# Reshaping a minibinder against a Helotiales tRNA ribosyltransferase

The target was the S-adenosylmethionine tRNA ribosyltransferase protein from Helotiales, possibly a single domain of it.

Target sequence: MSGSADLQKTIEGHINHFLWKRVPPKTFCPSEVARALTTDDLEAAGLSSWRETMPIIRQSLSTMRDNGALDVLQKGVVLEGNLGVDLENVVGPIRVRRLATE

Starting minibinder, 77 residues: NPEESEEALEDARDRADELLWYLAESPDKFVEALQEEYGVSADEARAFAERLQSLPDKEMFEWLVKLVMELEKRLAQ

Co-folded model of the target and the binder:
């Protein structure tokens, strides 16, 4: 399980990096996380393409949102309520942003 | 004010990232997005999707950014 668990940690690391780098109101797109992964990251997880990581990134974002670590937005509006497992109820592109709380 | 200003390039990259999200869901979603946003025919949009999927991952994003910039020029006409 080391390859898959390592990929999830790497993905979370990139998400946290973008959360830190993109000062509100700036957002980032999940595909930017996918494009930050290296060939070594993919090979260690048994994947051949960053496209295969999009479901994993979606899962990580869903979990982190549920834990209050970030906001998910669509068309400039923060999505509220239950969005389903791995954001299954969300159709179309999303943006991610650091919480504005302190 | 050049057509490829820094602001225009940043906007194209943002759009390209959104289109990659659609392509990752399915080629059909990518095709629908191009038709709705740029008025591209279904046949042309599908050809773009096939072209992108044939590229190495590192080249796919850059190609898509260039495509977006071209499609934006078509809309500005």
């Amino acid at each position: 399980m080391s390859g898959s668990a390592d990929l999830q940690k790497t993905i979370e690391g990139h998400i946290n990096h973008f959360l830190w780098k993109r000062v509100p109101p700036k957002t980032f797109c999940p595909s930017e996380v996918a494009r930050a992964l290296t060939t070594d990251d993919l090979e260690a997880a048994g994947l051949s393409s960053w496209r295969e990581t999009m479901p994993i990134i979606r899962q990580s974002l869903s979990t982190m949102r549920d834990n209050g670590a970030l906001d998910v937005l669509q068309k400039g509006v923060v999505l509220e309520g239950n969005l389903g497992v791995d954001l299954e109820n969300v159709v179309g592109p999303i943006r991610v942003r650091r919480l504005a709380t302190e | 004010n050049p057509e490829e200003s820094e602001e225009a390039l940043e906007d194209a990259r943002d759009r390209a990232d959104e289109l990659l999200w659609y392509l990752a869901e399915s080629p059909d979603k990518f095709v629908e997005a191009l038709q709705e946003e740029y008025g591209v025919s279904a046949d042309e949009a599908r050809a773009f999707a096939e072209r992108l999927q044939s590229l190495p991952d590192k080249e796919m994003f850059e190609w898509l950014v260039k495509l977006v910039m071209e499609l934006e020029k078509r809309l500005a006409q």

All structures here were computed, and every verdict on binding is a prediction drawn from a modelled interface, not a measurement.

## Around the target's S49, W50 and R51

The first mutant combined Y to W at position 22 with D to E at position 57. Y22, in the binder's helix 1, lay against the target's G92 and P93. D57, in helix 4, touched target W50, hydrogen-bonded to its backbone and to S49, and formed a salt bridge with R51. The pair was predicted to be detrimental to binding. No reliable pose emerged, and either replacement could have been responsible.

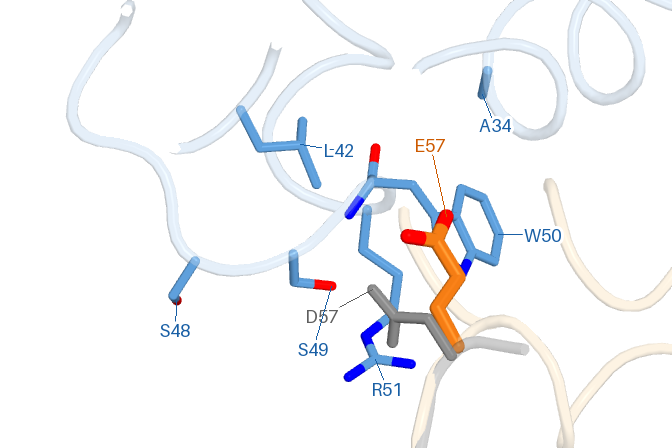
D to E at position 57, laid onto the earlier pose near target S49, W50 and R51, with the old side chain gray, the new one orange and target residues blue. The close-ups each come from a single predicted structure, whose polar contacts are dashed; the text follows the consensus of the predictions, so the two can differ.

The next mutant carried only D to E at position 57. After this replacement, the binder showed a predicted loss in affinity relative to the incumbent, still the starting design. Its placement was uncertain. Glutamate keeps the charge but adds a methylene, which may have pushed the carboxylate past its hydrogen-bonding partners.

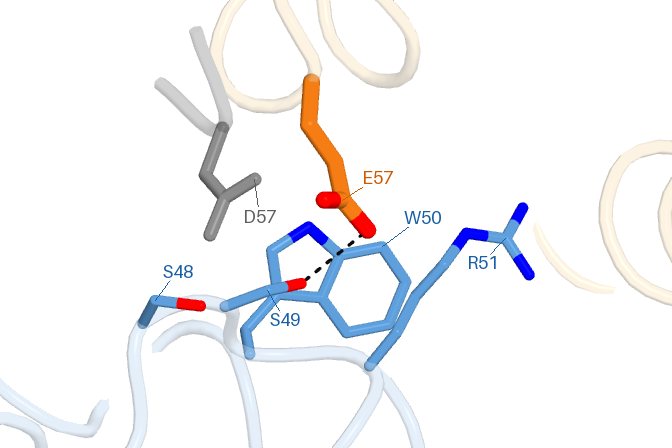
D to E at position 57, beside target S48, S49, W50 and R51.

Then D to E at position 57 was paired with L to M at position 23, a helix 1 site without lasting target contact. With both included, the binder was expected to underperform the incumbent. It found no convincing pose. Since E57 had lost by itself, this said little about methionine.

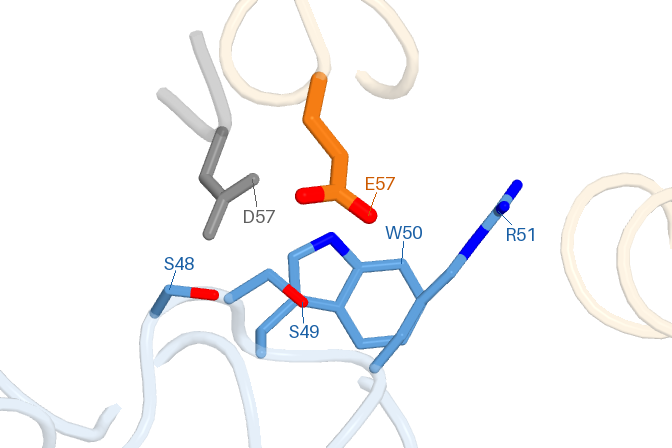
D to E at position 57 in the double mutant, with target S49, W50 and R51.

## The target's R35, R95 and W50

Two neighbors in helix 1 changed together: D to Q at position 17 and E to K at position 18. D17 touched the target's C29, hydrogen-bonded to S31 and paired with R35, though it sat near the like-charged E32. E18 rested on target P93 and formed a salt bridge with R95. With these replacements in place, the target was predicted to be engaged worse than by the incumbent. The docking was unresolved, plausibly because both arginines had lost their acidic partners.

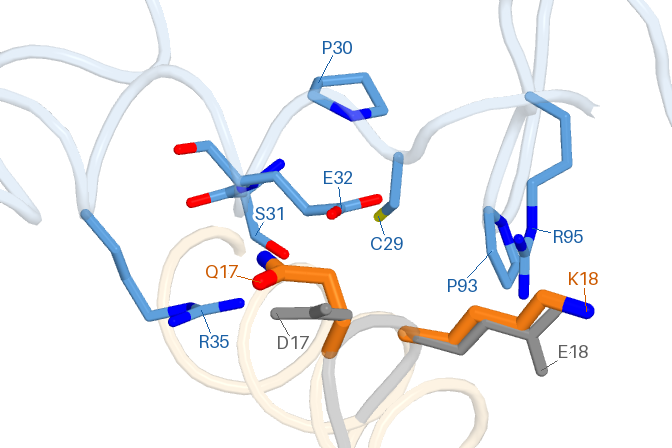
D to Q at position 17 and E to K at position 18, laid onto the earlier pose near target S31, R35, P93 and R95.

E to V at position 18 put a small hydrophobic group where the glutamate had met target P93 and R95. Predicted affinity went down. No dependable pose was found. Valine could in principle pack against proline, but it cannot form a salt bridge, suggesting that the charge mattered.

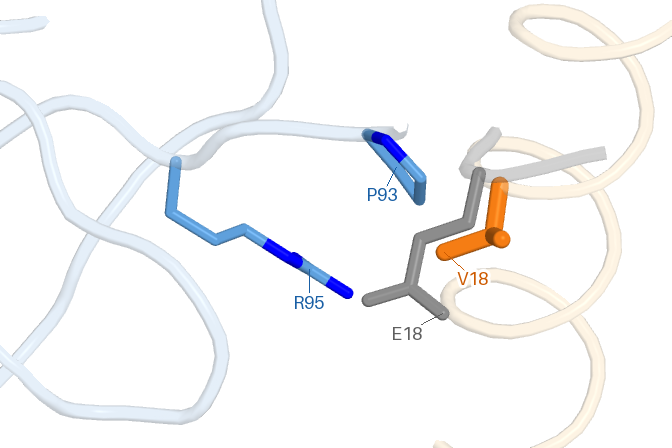
E to V at position 18, beside target P93 and R95.

M to E at position 60 altered a helix 4 residue that leaned on the target's W50. Against the incumbent, the predicted advantage in binding went to the incumbent. The complex could not be modelled with confidence. Methionine suits an indole's nonpolar face, whereas a carboxylate would probably pay to shed its water there.

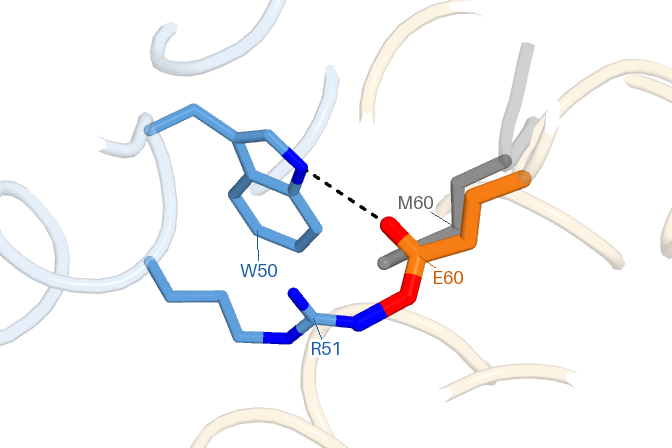
M to E at position 60, near target W50 and R51.

D to G at position 14 removed a helix 1 side chain that only grazed the target's R95. Applied to this binder, it was predicted to be detrimental. The pose was uncertain, and so faint a contact hardly explains the loss. Glycine may have loosened the helix, or the nearby negative charge may have been useful.

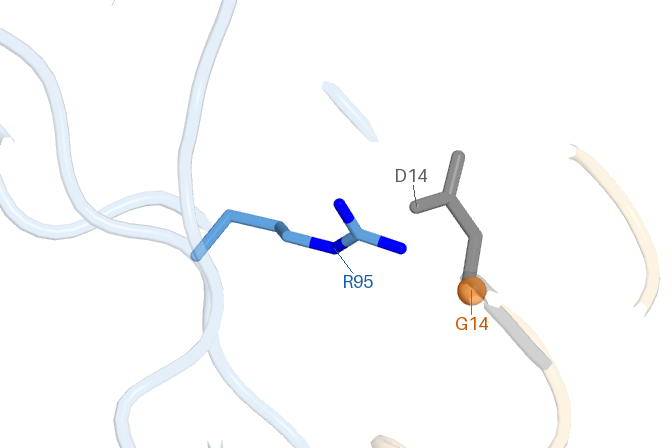
D to G at position 14, laid onto the earlier pose near target R95.

Another mutant joined L to H at position 20 with F to Y at position 61. L20, in helix 1, packed against target W50, and F61, in helix 4, against R35. After these replacements, computed affinity fell below the incumbent's. No clear binding mode appeared. Both made nonpolar contacts more polar, but their effects could not be separated.

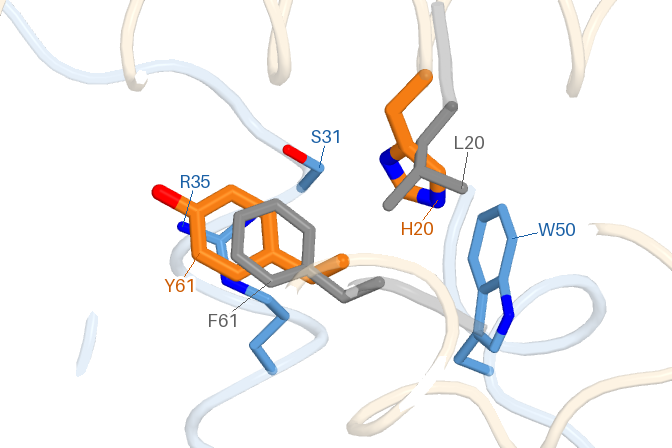
L to H at position 20 and F to Y at position 61, among target S31, R35 and W50.

## Helix 1 along the G92–P93 loop and its surroundings

W to I at position 21 shrank a broadly connected side chain. The tryptophan touched the target's P30, M54, R58, G92, P93 and I94, and hydrogen-bonded to the G92 backbone. With isoleucine included, the binder was expected to track the incumbent closely. I21 reached only target C29 and P93, while binder A24 lost touch with M54 and binder D14 approached the like-charged E32. These contacts did not explain the tie, and the replacement was not kept.

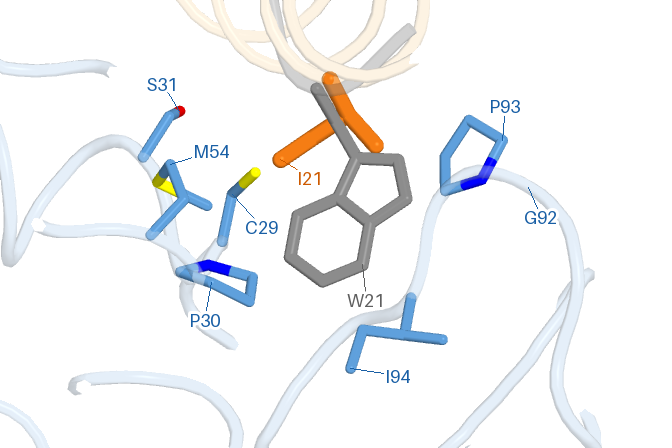
W to I at position 21, among target C29, P30, M54, G92, P93 and I94.

E to Y at position 18, the partner of target P93 and R95, came with K to N at position 58, a helix 4 residue with no regular target contact. With both in place, modelled engagement was worse than the incumbent's. The mutant had no well-defined pose. Losing the salt bridge seemed the likelier cause, as with valine, although N58 could have contributed.

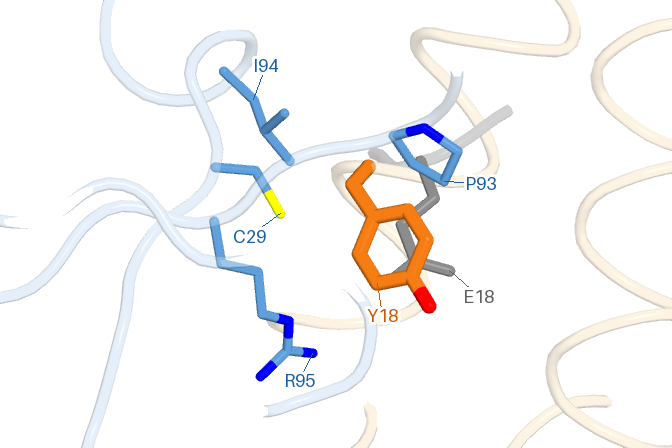
E to Y at position 18, with target C29, P93, I94 and R95.

E to K at position 25 reversed a helix 1 charge that just brushed the target's R58. Predicted affinity dropped. The model offered no trustworthy placement, but repulsion between lysine and that arginine was a reasonable suspect.

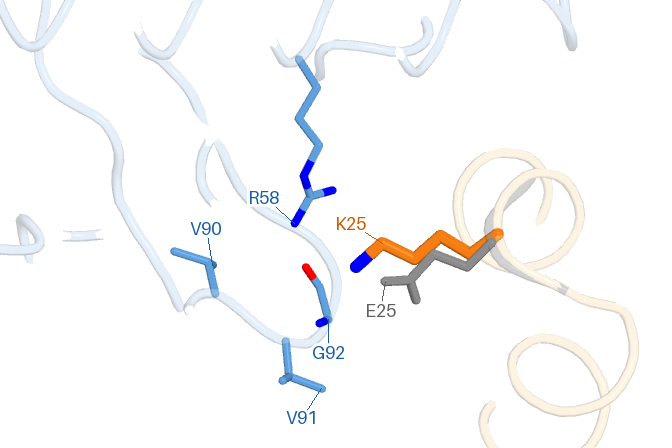
E to K at position 25, laid onto the earlier pose near target R58, V91 and G92.

L to D at position 20, the leucine against target W50, was combined with K to N at position 58, which lacked a steady partner. In predicted binding, the incumbent had the advantage. The docking was again ambiguous. Histidine and aspartate at position 20 had now both appeared in losing mutants, suggesting a preference for nonpolar packing, though neither was tested alone.

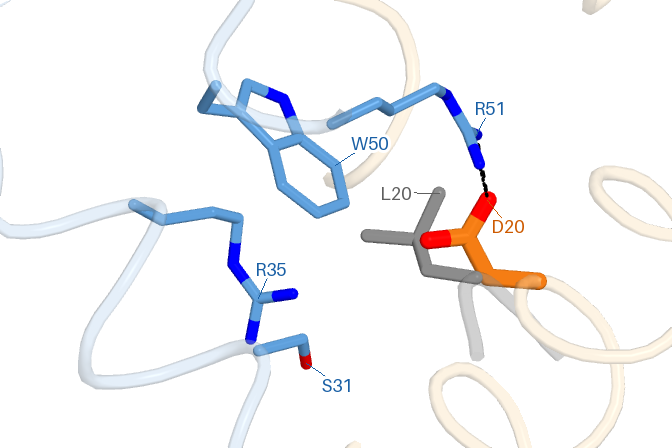
L to D at position 20, near target S31, R35, W50 and R51.

E to R at position 18 swapped the acid facing target P93 and R95 for a long basic side chain. This was predicted to harm binding. No firm pose resulted. Like lysine, arginine presumably traded attraction to R95 for repulsion.

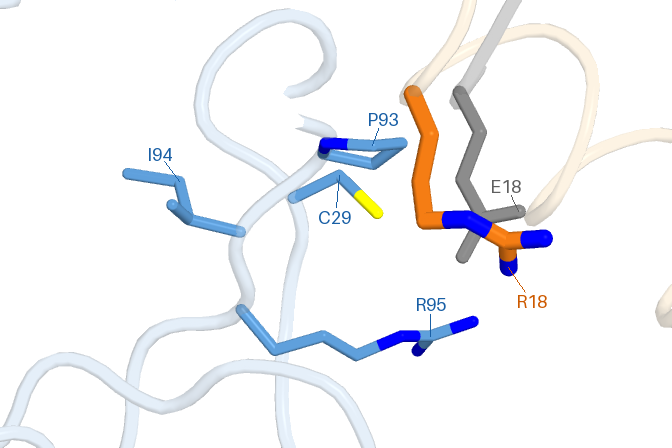
E to R at position 18, with target C29, P93, I94 and R95.

## Across the face, from M54 to R95

One mutant enlarged two residues, with A to L at position 24 and F to W at position 61. A24, in helix 1, touched the target's M54, and F61 lay against R35. After these replacements, the binder showed predicted parity with the incumbent. L24 kept M54 and added target R51, W61 stayed on R35, and binder D17 lost its backbone hydrogen bond to S31. There seemed to be room for the bulk but no net benefit, and neither replacement was carried forward.

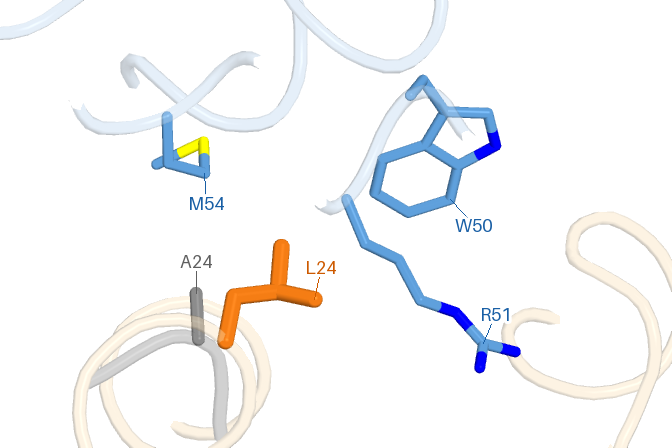
A to L at position 24, beside target W50, R51 and M54.

E to D at position 18 shortened the side chain that met target P93 and R95. With it included, the binder was expected to outbind the incumbent by a wide margin, and it became the new incumbent. D18 kept both the proline contact and the salt bridge, while binder D17 lost its backbone hydrogen bond to S31. The contacts alone did not explain so large a gain. Perhaps the shorter, less flexible acid held its charge in a better position, which would fit the losses of all the non-acidic residues tried here.

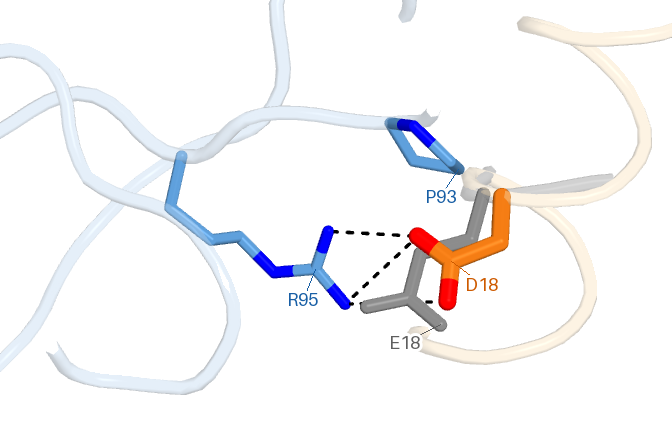
E to D at position 18, beside target P93 and R95.

On this D18 background came Y to W at position 22 and L to M at position 23. Y22 lay on the target's G92 and P93, and in this incumbent L23 made a backbone hydrogen bond to R51. With both replacements in place, the target was predicted to be engaged better, and both were kept. W22 covered the same loop residues. M23 retained the hydrogen bond and added packing against target W50 and R51, while binder D57 gained packing against S49.

A broader ring and a flexible methionine may have improved the fit, but neither could be credited alone. Each had earlier appeared in a losing mutant alongside E57, which was harmful enough to lose by itself.

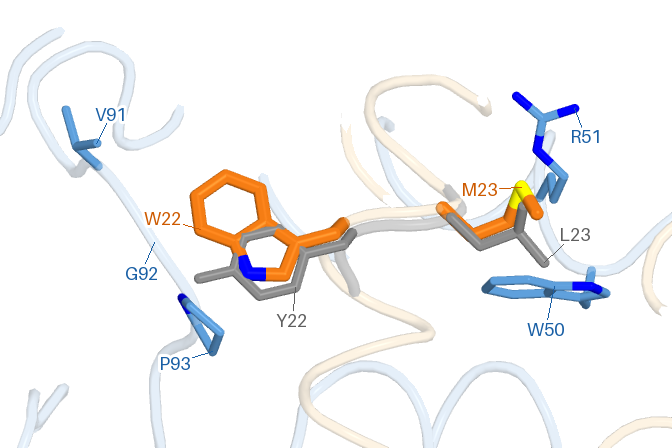
Y to W at position 22 and L to M at position 23, with target W50, R51, G92 and P93.

## What this target wants

The best design carried D18, W22 and M23. It had a confidently modelled interface and was predicted to bind far better than the starting design.

Final sequence: NPEESEEALEDARDRADDLLWWMAESPDKFVEALQEEYGVSADEARAFAERLQSLPDKEMFEWLVKLVMELEKRLAQ

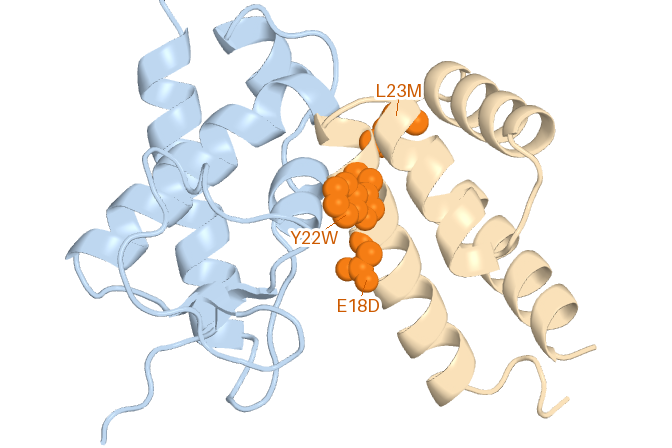
The whole final complex, with the target pale blue, the binder pale orange and side chains that differ from the start shown as orange spheres.

The predictions favored acids opposite the target's arginines. Aspartate at binder position 18, facing R95, was the clearest gain. In the final model, binder D17 also paired with R35, and E25 with R58. Length mattered too: at position 57, beside target S49 and W50, aspartate was preferred to glutamate.

Around the target's W50, the models favored nonpolar side chains, supplied by binder L20, M23, A24 and M60. Binder W21 and W22 covered the G92–P93 loop, and F61 lay against R35. Some of this packing appeared flexible, since isoleucine at 21 tied, as did leucine at 24 together with tryptophan at 61.

The predictions argued against non-acidic residues at binder position 18, lysine at 25, glycine at 14, and glutamate at 57 or 60. Polar residues at 20 and the loss of the acid at 17 also looked unfavorable, though that evidence came only from double mutants.